Nanobody edits against a bacterial DUF4325 domain-containing protein

The target was a bacterial DUF4325 domain-containing protein, or possibly one domain of it.

Target sequence: MHIRFSTLGKHLSTRRDGAVMREKIARGIEEKQWIELDFDGVEVISNSFADECFAKLMFDYDLPTVKSSTTFKNASPFIKAVIANSFKERLHTMHMA

Starting nanobody, numbered sequentially along the chain rather than by an antibody scheme: QVQLVESGGGLVQAGGSLRLSCAASGFTLGDTREHWYRQAPGKEREWVAAIFSSWGSTHYADSVKGRFTISRDNAKNTVYLQMNSLKPEDTAVYYCNVARKSSSGLLESYWGQGTQVTVSA

All structures and outcomes here were computational predictions and may not reflect real binding.

Step 1. With F52E in CDR2, the predicted result was a loss of binding relative to the starting design, which stayed the incumbent. The binder's Phe52 had rested against Pro64, Lys67 and Ser68 on a target helix. Glutamate held no steady contact, even with the lysine nearby. The pose shifted, and the binder's Asp31 lost its salt bridge to target Lys73. A flexible acid was probably a poor substitute for a broad, nonpolar ring.

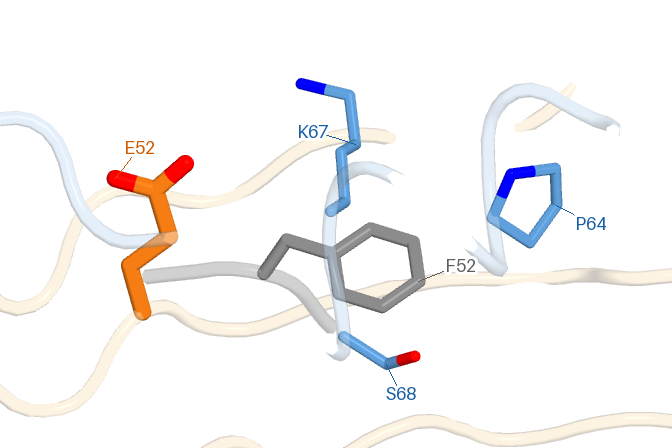
F52E, with the old side chain in gray, the new one in orange, and target Pro64, Lys67 and Ser68 in blue. The close-ups each come from a single predicted structure, whose polar contacts are dashed; the text follows the consensus of the predictions, so the two can differ.

Step 2. After L107E in CDR3, the complex was expected to form about as readily as the incumbent's, and the edit was not kept. Leucine had touched target Gln33, Trp34 and Ser69, and of these glutamate retained only Trp34. The backbone hydrogen bond to target Lys32 survived, which suggested that the main chain mattered more here than a hydrophobic side chain.

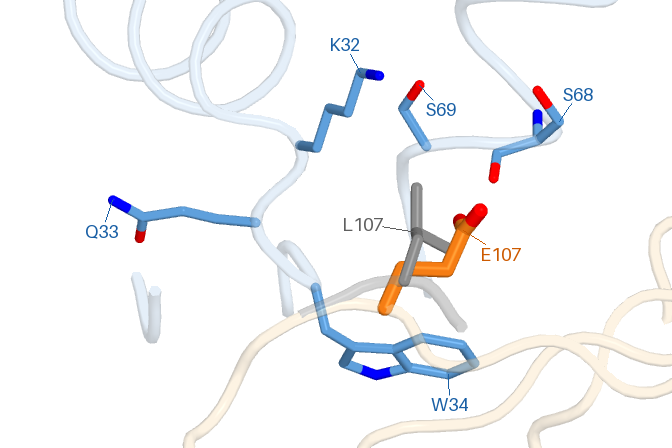
L107E beside target Lys32, Gln33, Trp34, Ser68 and Ser69.

Step 3. Computationally, the binder carrying G105F in CDR3 bound far less favorably than the incumbent and was dropped. Gly105 had formed a backbone-to-backbone hydrogen bond with Trp34 in a target loop. The variant could not be placed reliably, so its contacts were unknown. Phenylalanine may have denied the binder's loop a shape that glycine allowed.

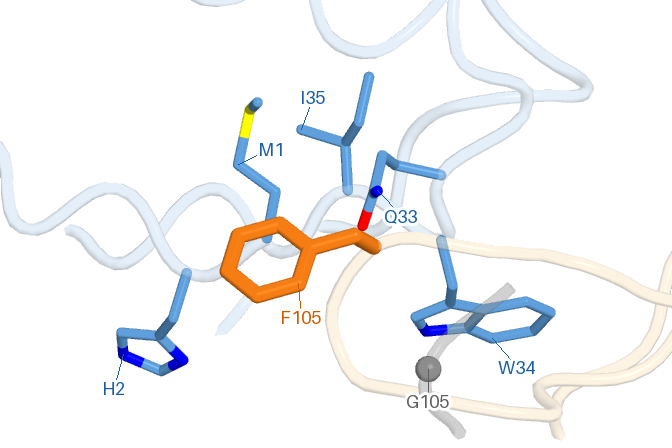
G105F laid onto the earlier design's pose, near target Gln33, Trp34 and Ile35.

Step 4. Next to the incumbent, the R33N variant was predicted to bind better, and it became the new incumbent. In CDR1, Arg33 had lain against target Trp34 and Ser68 and hydrogen-bonded to Thr71 and the backbone of Lys67, Ser68 and Thr70. Asparagine kept only the bond to the Ser68 backbone, so the contacts alone did not explain the gain. A short, neutral amide may have been cheaper to bury than a long cation near the target's lysines.

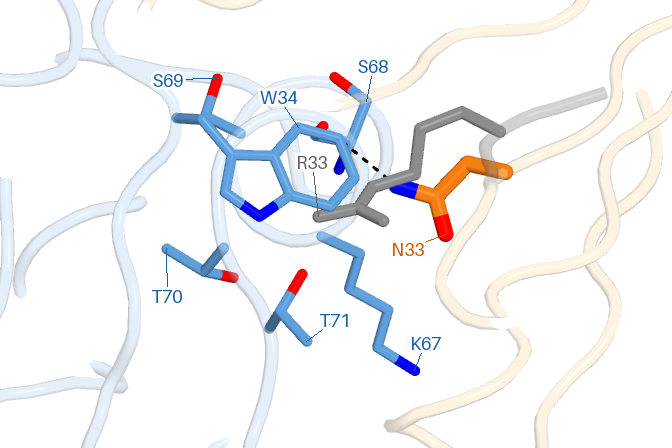
R33N among target Trp34, Lys67, Ser68, Thr70 and Thr71.

Step 5. With L106M in CDR3, the modelled result was essentially no change in binding, and the incumbent stood. Methionine leaned on target Gln33 as leucine had. The two are similar in size and hydrophobicity, and either apparently served for this modest contact.

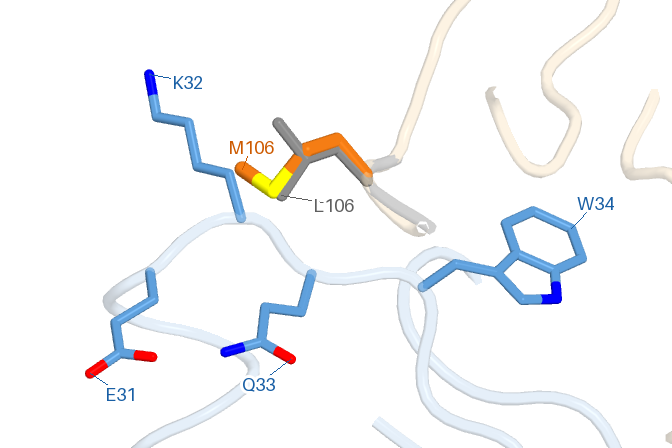
L106M near target Glu31, Lys32, Gln33 and Trp34.

Step 6. After S54D in CDR2, the complex was predicted to form far less readily, and the edit was discarded. Ser54 had nestled against Thr71 and Phe72 on a target strand, hydrogen-bonding to the Phe72 backbone and, through its own backbone, to target Lys80. Aspartate only grazed these residues, and the binder's Phe52 and Trp55 lost part of their packing on the target helix. A carboxylate cannot donate a hydrogen bond as a hydroxyl does, which probably suited the strand edge poorly.

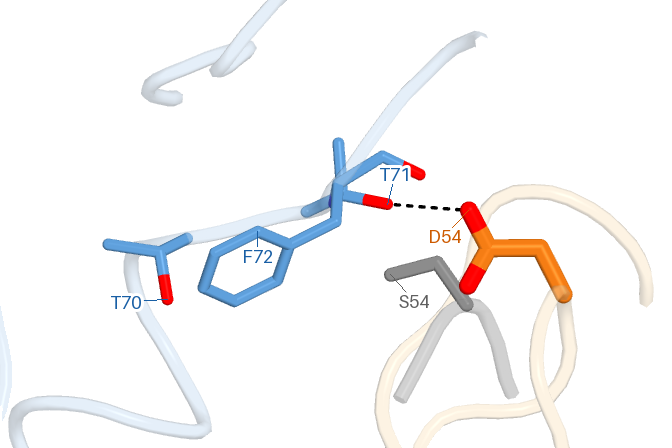
S54D beside target Thr70, Thr71 and Phe72.

Step 7. The binder carrying G105D was computed to bind far less favorably than the incumbent and was set aside. Aspartate preserved the backbone hydrogen bond to target Trp34 and added no contact of its own, so the contacts did not account for the drop. As in step 3, giving up glycine's backbone freedom was a plausible cost.

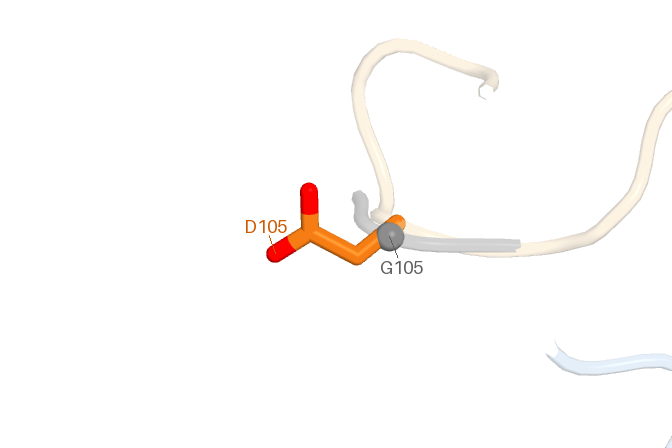
G105D, with no target residue close enough to be drawn.

Step 8. Against the incumbent, the R100M variant was expected to bind worse and was not kept. Both side chains at this CDR3 position only brushed target Trp34, while the binder's Asp31 and Ser54 gained hydrogen bonds to target Thr71. Nothing in these contacts explained the loss.

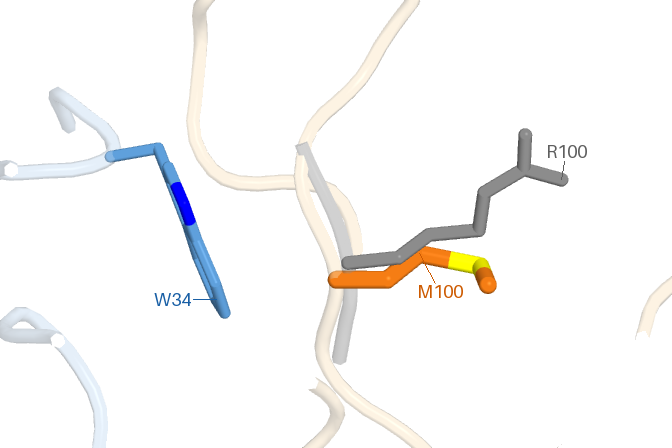
R100M near target Trp34.

Step 9. With F52I, the predicted result was a large loss of binding, and the incumbent stood. Where phenylalanine had covered target Pro64, Lys67 and Ser68, the isoleucine variant gave no dependable pose. Hydrophobicity alone seemed insufficient, perhaps because a compact, branched side chain could not replace a flat ring.

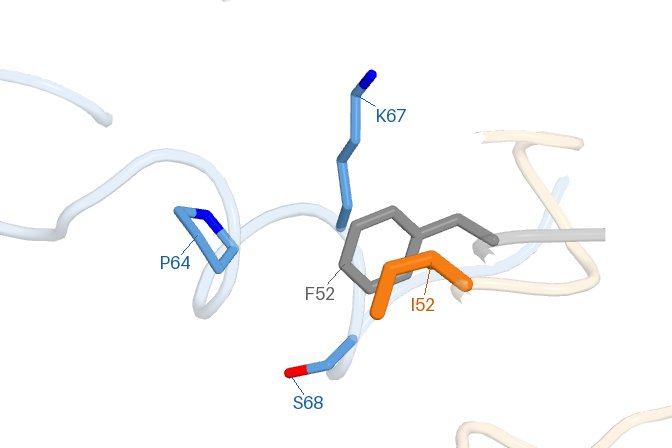
F52I near target Pro64, Lys67 and Ser68.

Step 10. After S54N, the complex was expected to form less readily, and serine was retained. Asparagine touched and hydrogen-bonded to target Thr71 but gave up serine's links to Phe72 and Lys80. The salt bridge from binder Asp31 to target Lys73 also disappeared. The setback was milder than with aspartate, but even a neutral amide seemed too large to sit as serine did.

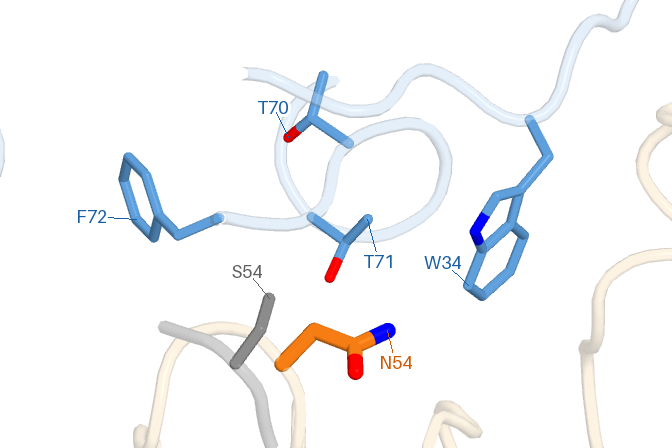
S54N beside target Trp34, Thr70, Thr71 and Phe72.

Step 11. Computationally, the binder carrying S57D in CDR2 bound more favorably than the incumbent and replaced it, carrying R33N forward. Serine had hydrogen-bonded to target Lys67, whereas aspartate packed against that lysine and formed a salt bridge with it. Elsewhere, the binder's Asp31 gained a hydrogen bond to target Thr71, while its Asn33 packed against target Ser68 and its His35 hydrogen-bonded to the same serine. Pairing the lysine's charge probably drove the improvement and may have settled CDR1 as well.

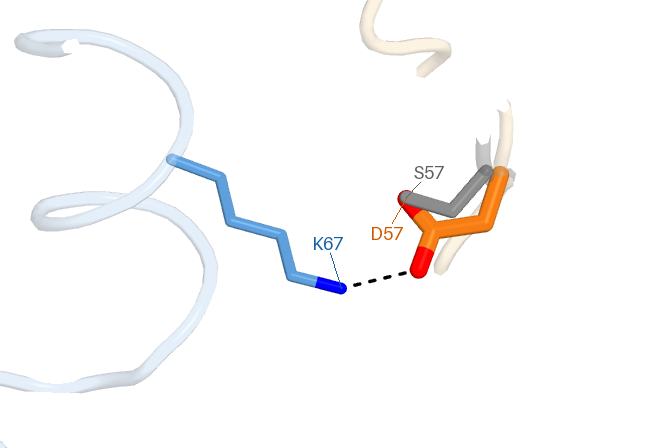
S57D beside target Lys67.

Step 12. Next to the new incumbent, the L106I variant was predicted to bind far worse and was dropped. Leucine's packing on target Gln33 gave way to glancing contact with Lys32, Gln33 and Trp34. Unlike leucine and the tolerated methionine, isoleucine branches at the beta carbon, which may have shortened its reach or constrained the binder's loop.

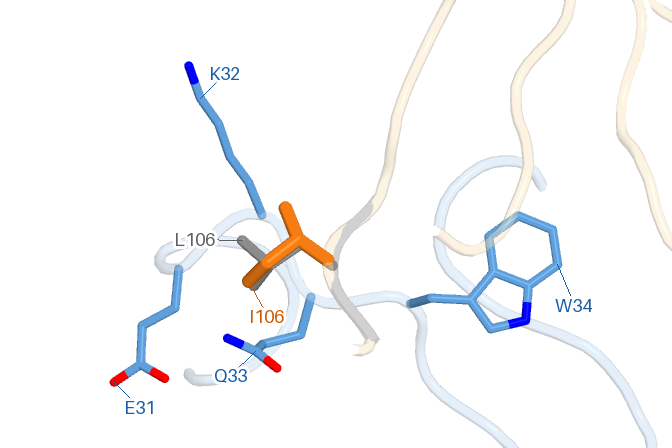
L106I near target Glu31, Lys32, Gln33 and Trp34.

Step 13. With F52L, the modelled result was a large loss of binding, and phenylalanine stayed. No reliable pose emerged to show whether leucine could reach target Pro64, Lys67 and Ser68. Moving the branch point outward had not helped, strengthening the inference that the ring itself mattered.

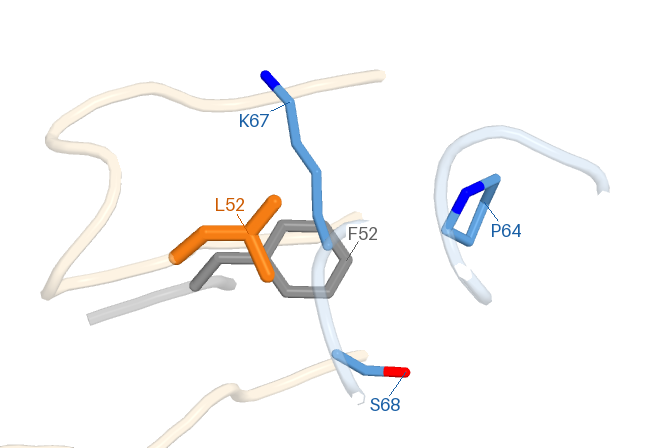
F52L near target Pro64, Lys67 and Ser68.

Step 14. After S54G, the complex was predicted to form less readily, and the edit was not kept. Glycine made only faint contact with target Thr71, Phe72 and Lys80, all of which serine had hydrogen-bonded in the incumbent. The binder's His59 also came off target Leu63. Together with the aspartate and asparagine results, this suggested that the site needed a hydroxyl as well as small size.

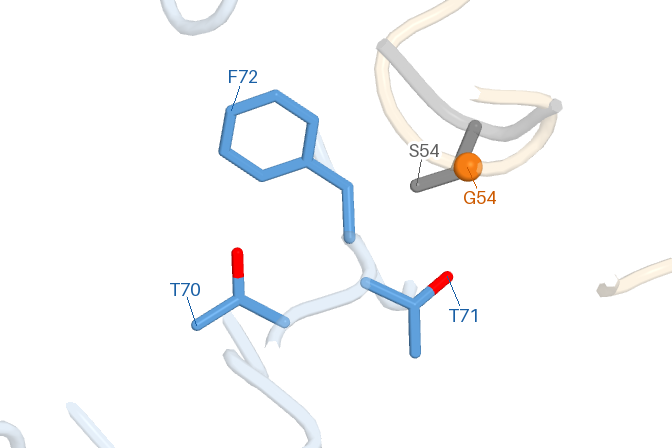
S54G beside target Thr70, Thr71 and Phe72.

Step 15. The binder carrying R100Y was computed to bind less favorably than the incumbent and was set aside. Tyrosine, like arginine, scarcely reached target Trp34, so the contacts again offered no explanation. Arginine may have contributed indirectly, through its charge or by supporting CDR3, in a way that neither neutral replacement could.

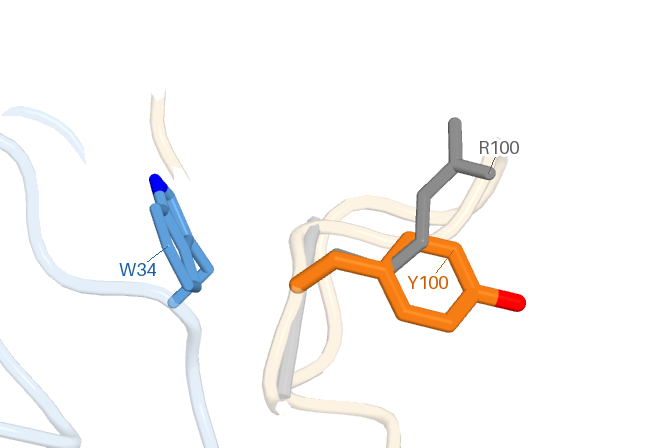
R100Y near target Trp34.

Step 16. Against the incumbent, the K101P variant was expected to bind far worse and was discarded. In CDR3, Lys101 had lain along target Trp34 and formed a salt bridge with Glu36 on a target strand. Proline still touched the tryptophan but could not pair with the acid, and binder Asn33 lost its packing on target Ser68. The missing salt bridge was a likely cause, although proline's rigid backbone may also have contributed.

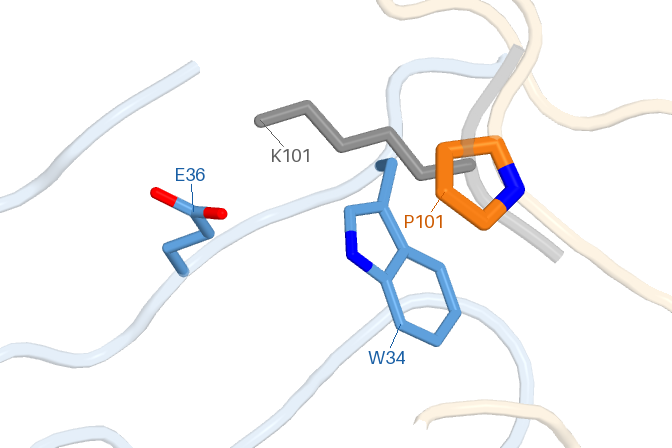
K101P beside target Trp34 and Glu36.

Step 17. With N33T, the predicted result was a loss of binding, and asparagine was retained. Threonine still rested on target Ser68 but lacked the hydrogen bond to its backbone. Hydrogen bonds from binder Asp31 and Ser54 to target Thr71, and from binder His35 to target Ser68, went too. Asparagine apparently had the reach to bond with that backbone without arginine's bulk and charge.

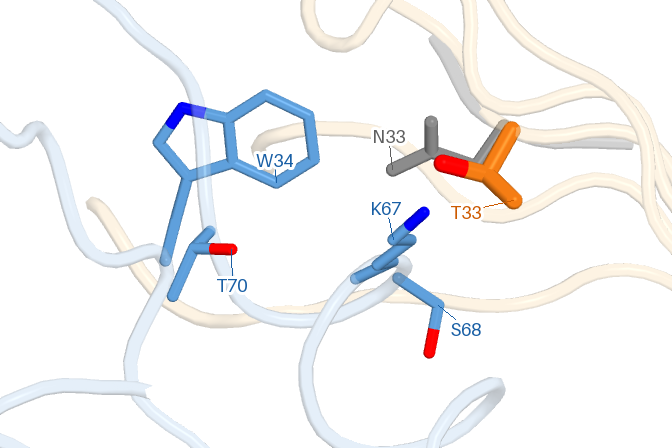
N33T among target Trp34, Lys67, Ser68 and Thr70.

Step 18. After G105Q, the complex was expected to form less readily, and the incumbent stood. The backbone hydrogen bond to target Trp34 was lost, leaving only marginal contact. Binder Ser54 also lost its packing on target Phe72, and binder His59 its hydrogen bond to target Lys67. Aromatic, acidic and neutral polar replacements had all fared worse, consistent with a loop conformation that favored glycine.

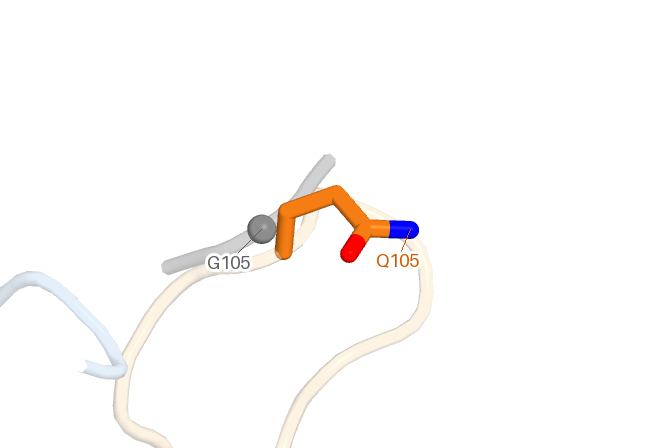
G105Q, with no target residue close enough to be drawn.

Step 19. Computationally, the binder carrying F52T bound less favorably than the incumbent and was not kept. Threonine reached target Lys67 but left Pro64 and Ser68, and the CDR1 contacts rearranged, with binder His35 losing its hydrogen bond to target Ser68. The missing ring was again the likely cause, though the contacts did not explain why threonine and glutamate cost less than leucine and isoleucine.

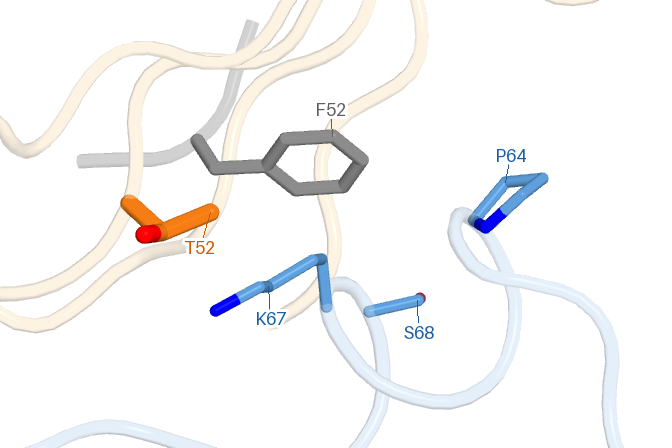
F52T near target Pro64, Lys67 and Ser68.

The best design overall carried R33N and S57D. It was predicted to bind far better than the starting nanobody, with a confidently modelled interface.

Final sequence: QVQLVESGGGLVQAGGSLRLSCAASGFTLGDTNEHWYRQAPGKEREWVAAIFSSWGDTHYADSVKGRFTISRDNAKNTVYLQMNSLKPEDTAVYYCNVARKSSSGLLESYWGQGTQVTVSA

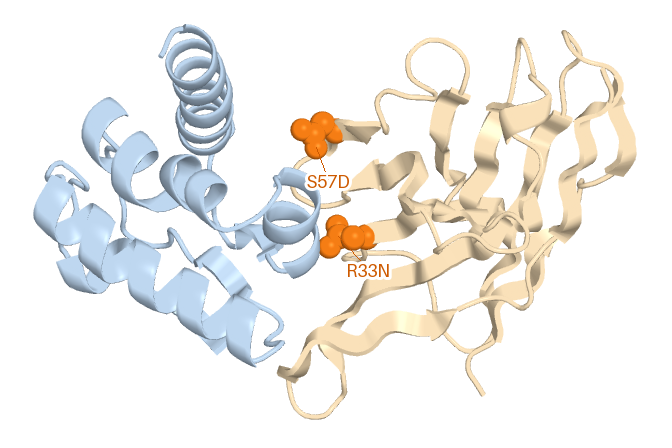
The final complex, with the target in pale blue, the binder in pale orange, and the side chains changed by R33N and S57D as orange spheres.

Against the target helix bearing Pro64, Lys67 and Ser68, the predictions favored an aromatic ring at binder position 52, an aspartate at 57 to pair with Lys67, and an asparagine at 33 to hydrogen-bond with the Ser68 backbone. Along the target strand at Thr71 and Phe72, they favored a small hydroxyl side chain, serine, at binder position 54. The binder's Asp31, His35, Trp47, Trp55 and His59 also made contacts, with Trp55 lying against target Lys67, Phe72, Ile83 and Phe87, but these positions were never varied.

Around target Trp34, the predictions favored a CDR3 with glycine at 105, lysine at 101 to reach target Glu36, and leucine or methionine at 106. Arginine was preferred at binder position 100 despite little direct contact, while 107 kept its backbone bond with either leucine or glutamate. They disfavored removing the ring at 52, enlarging or removing the side chain at 54, adding a side chain at 105, beta branching at 33 or 106, and proline at 101. An added acid was predicted to help only where it formed a salt bridge with a target lysine.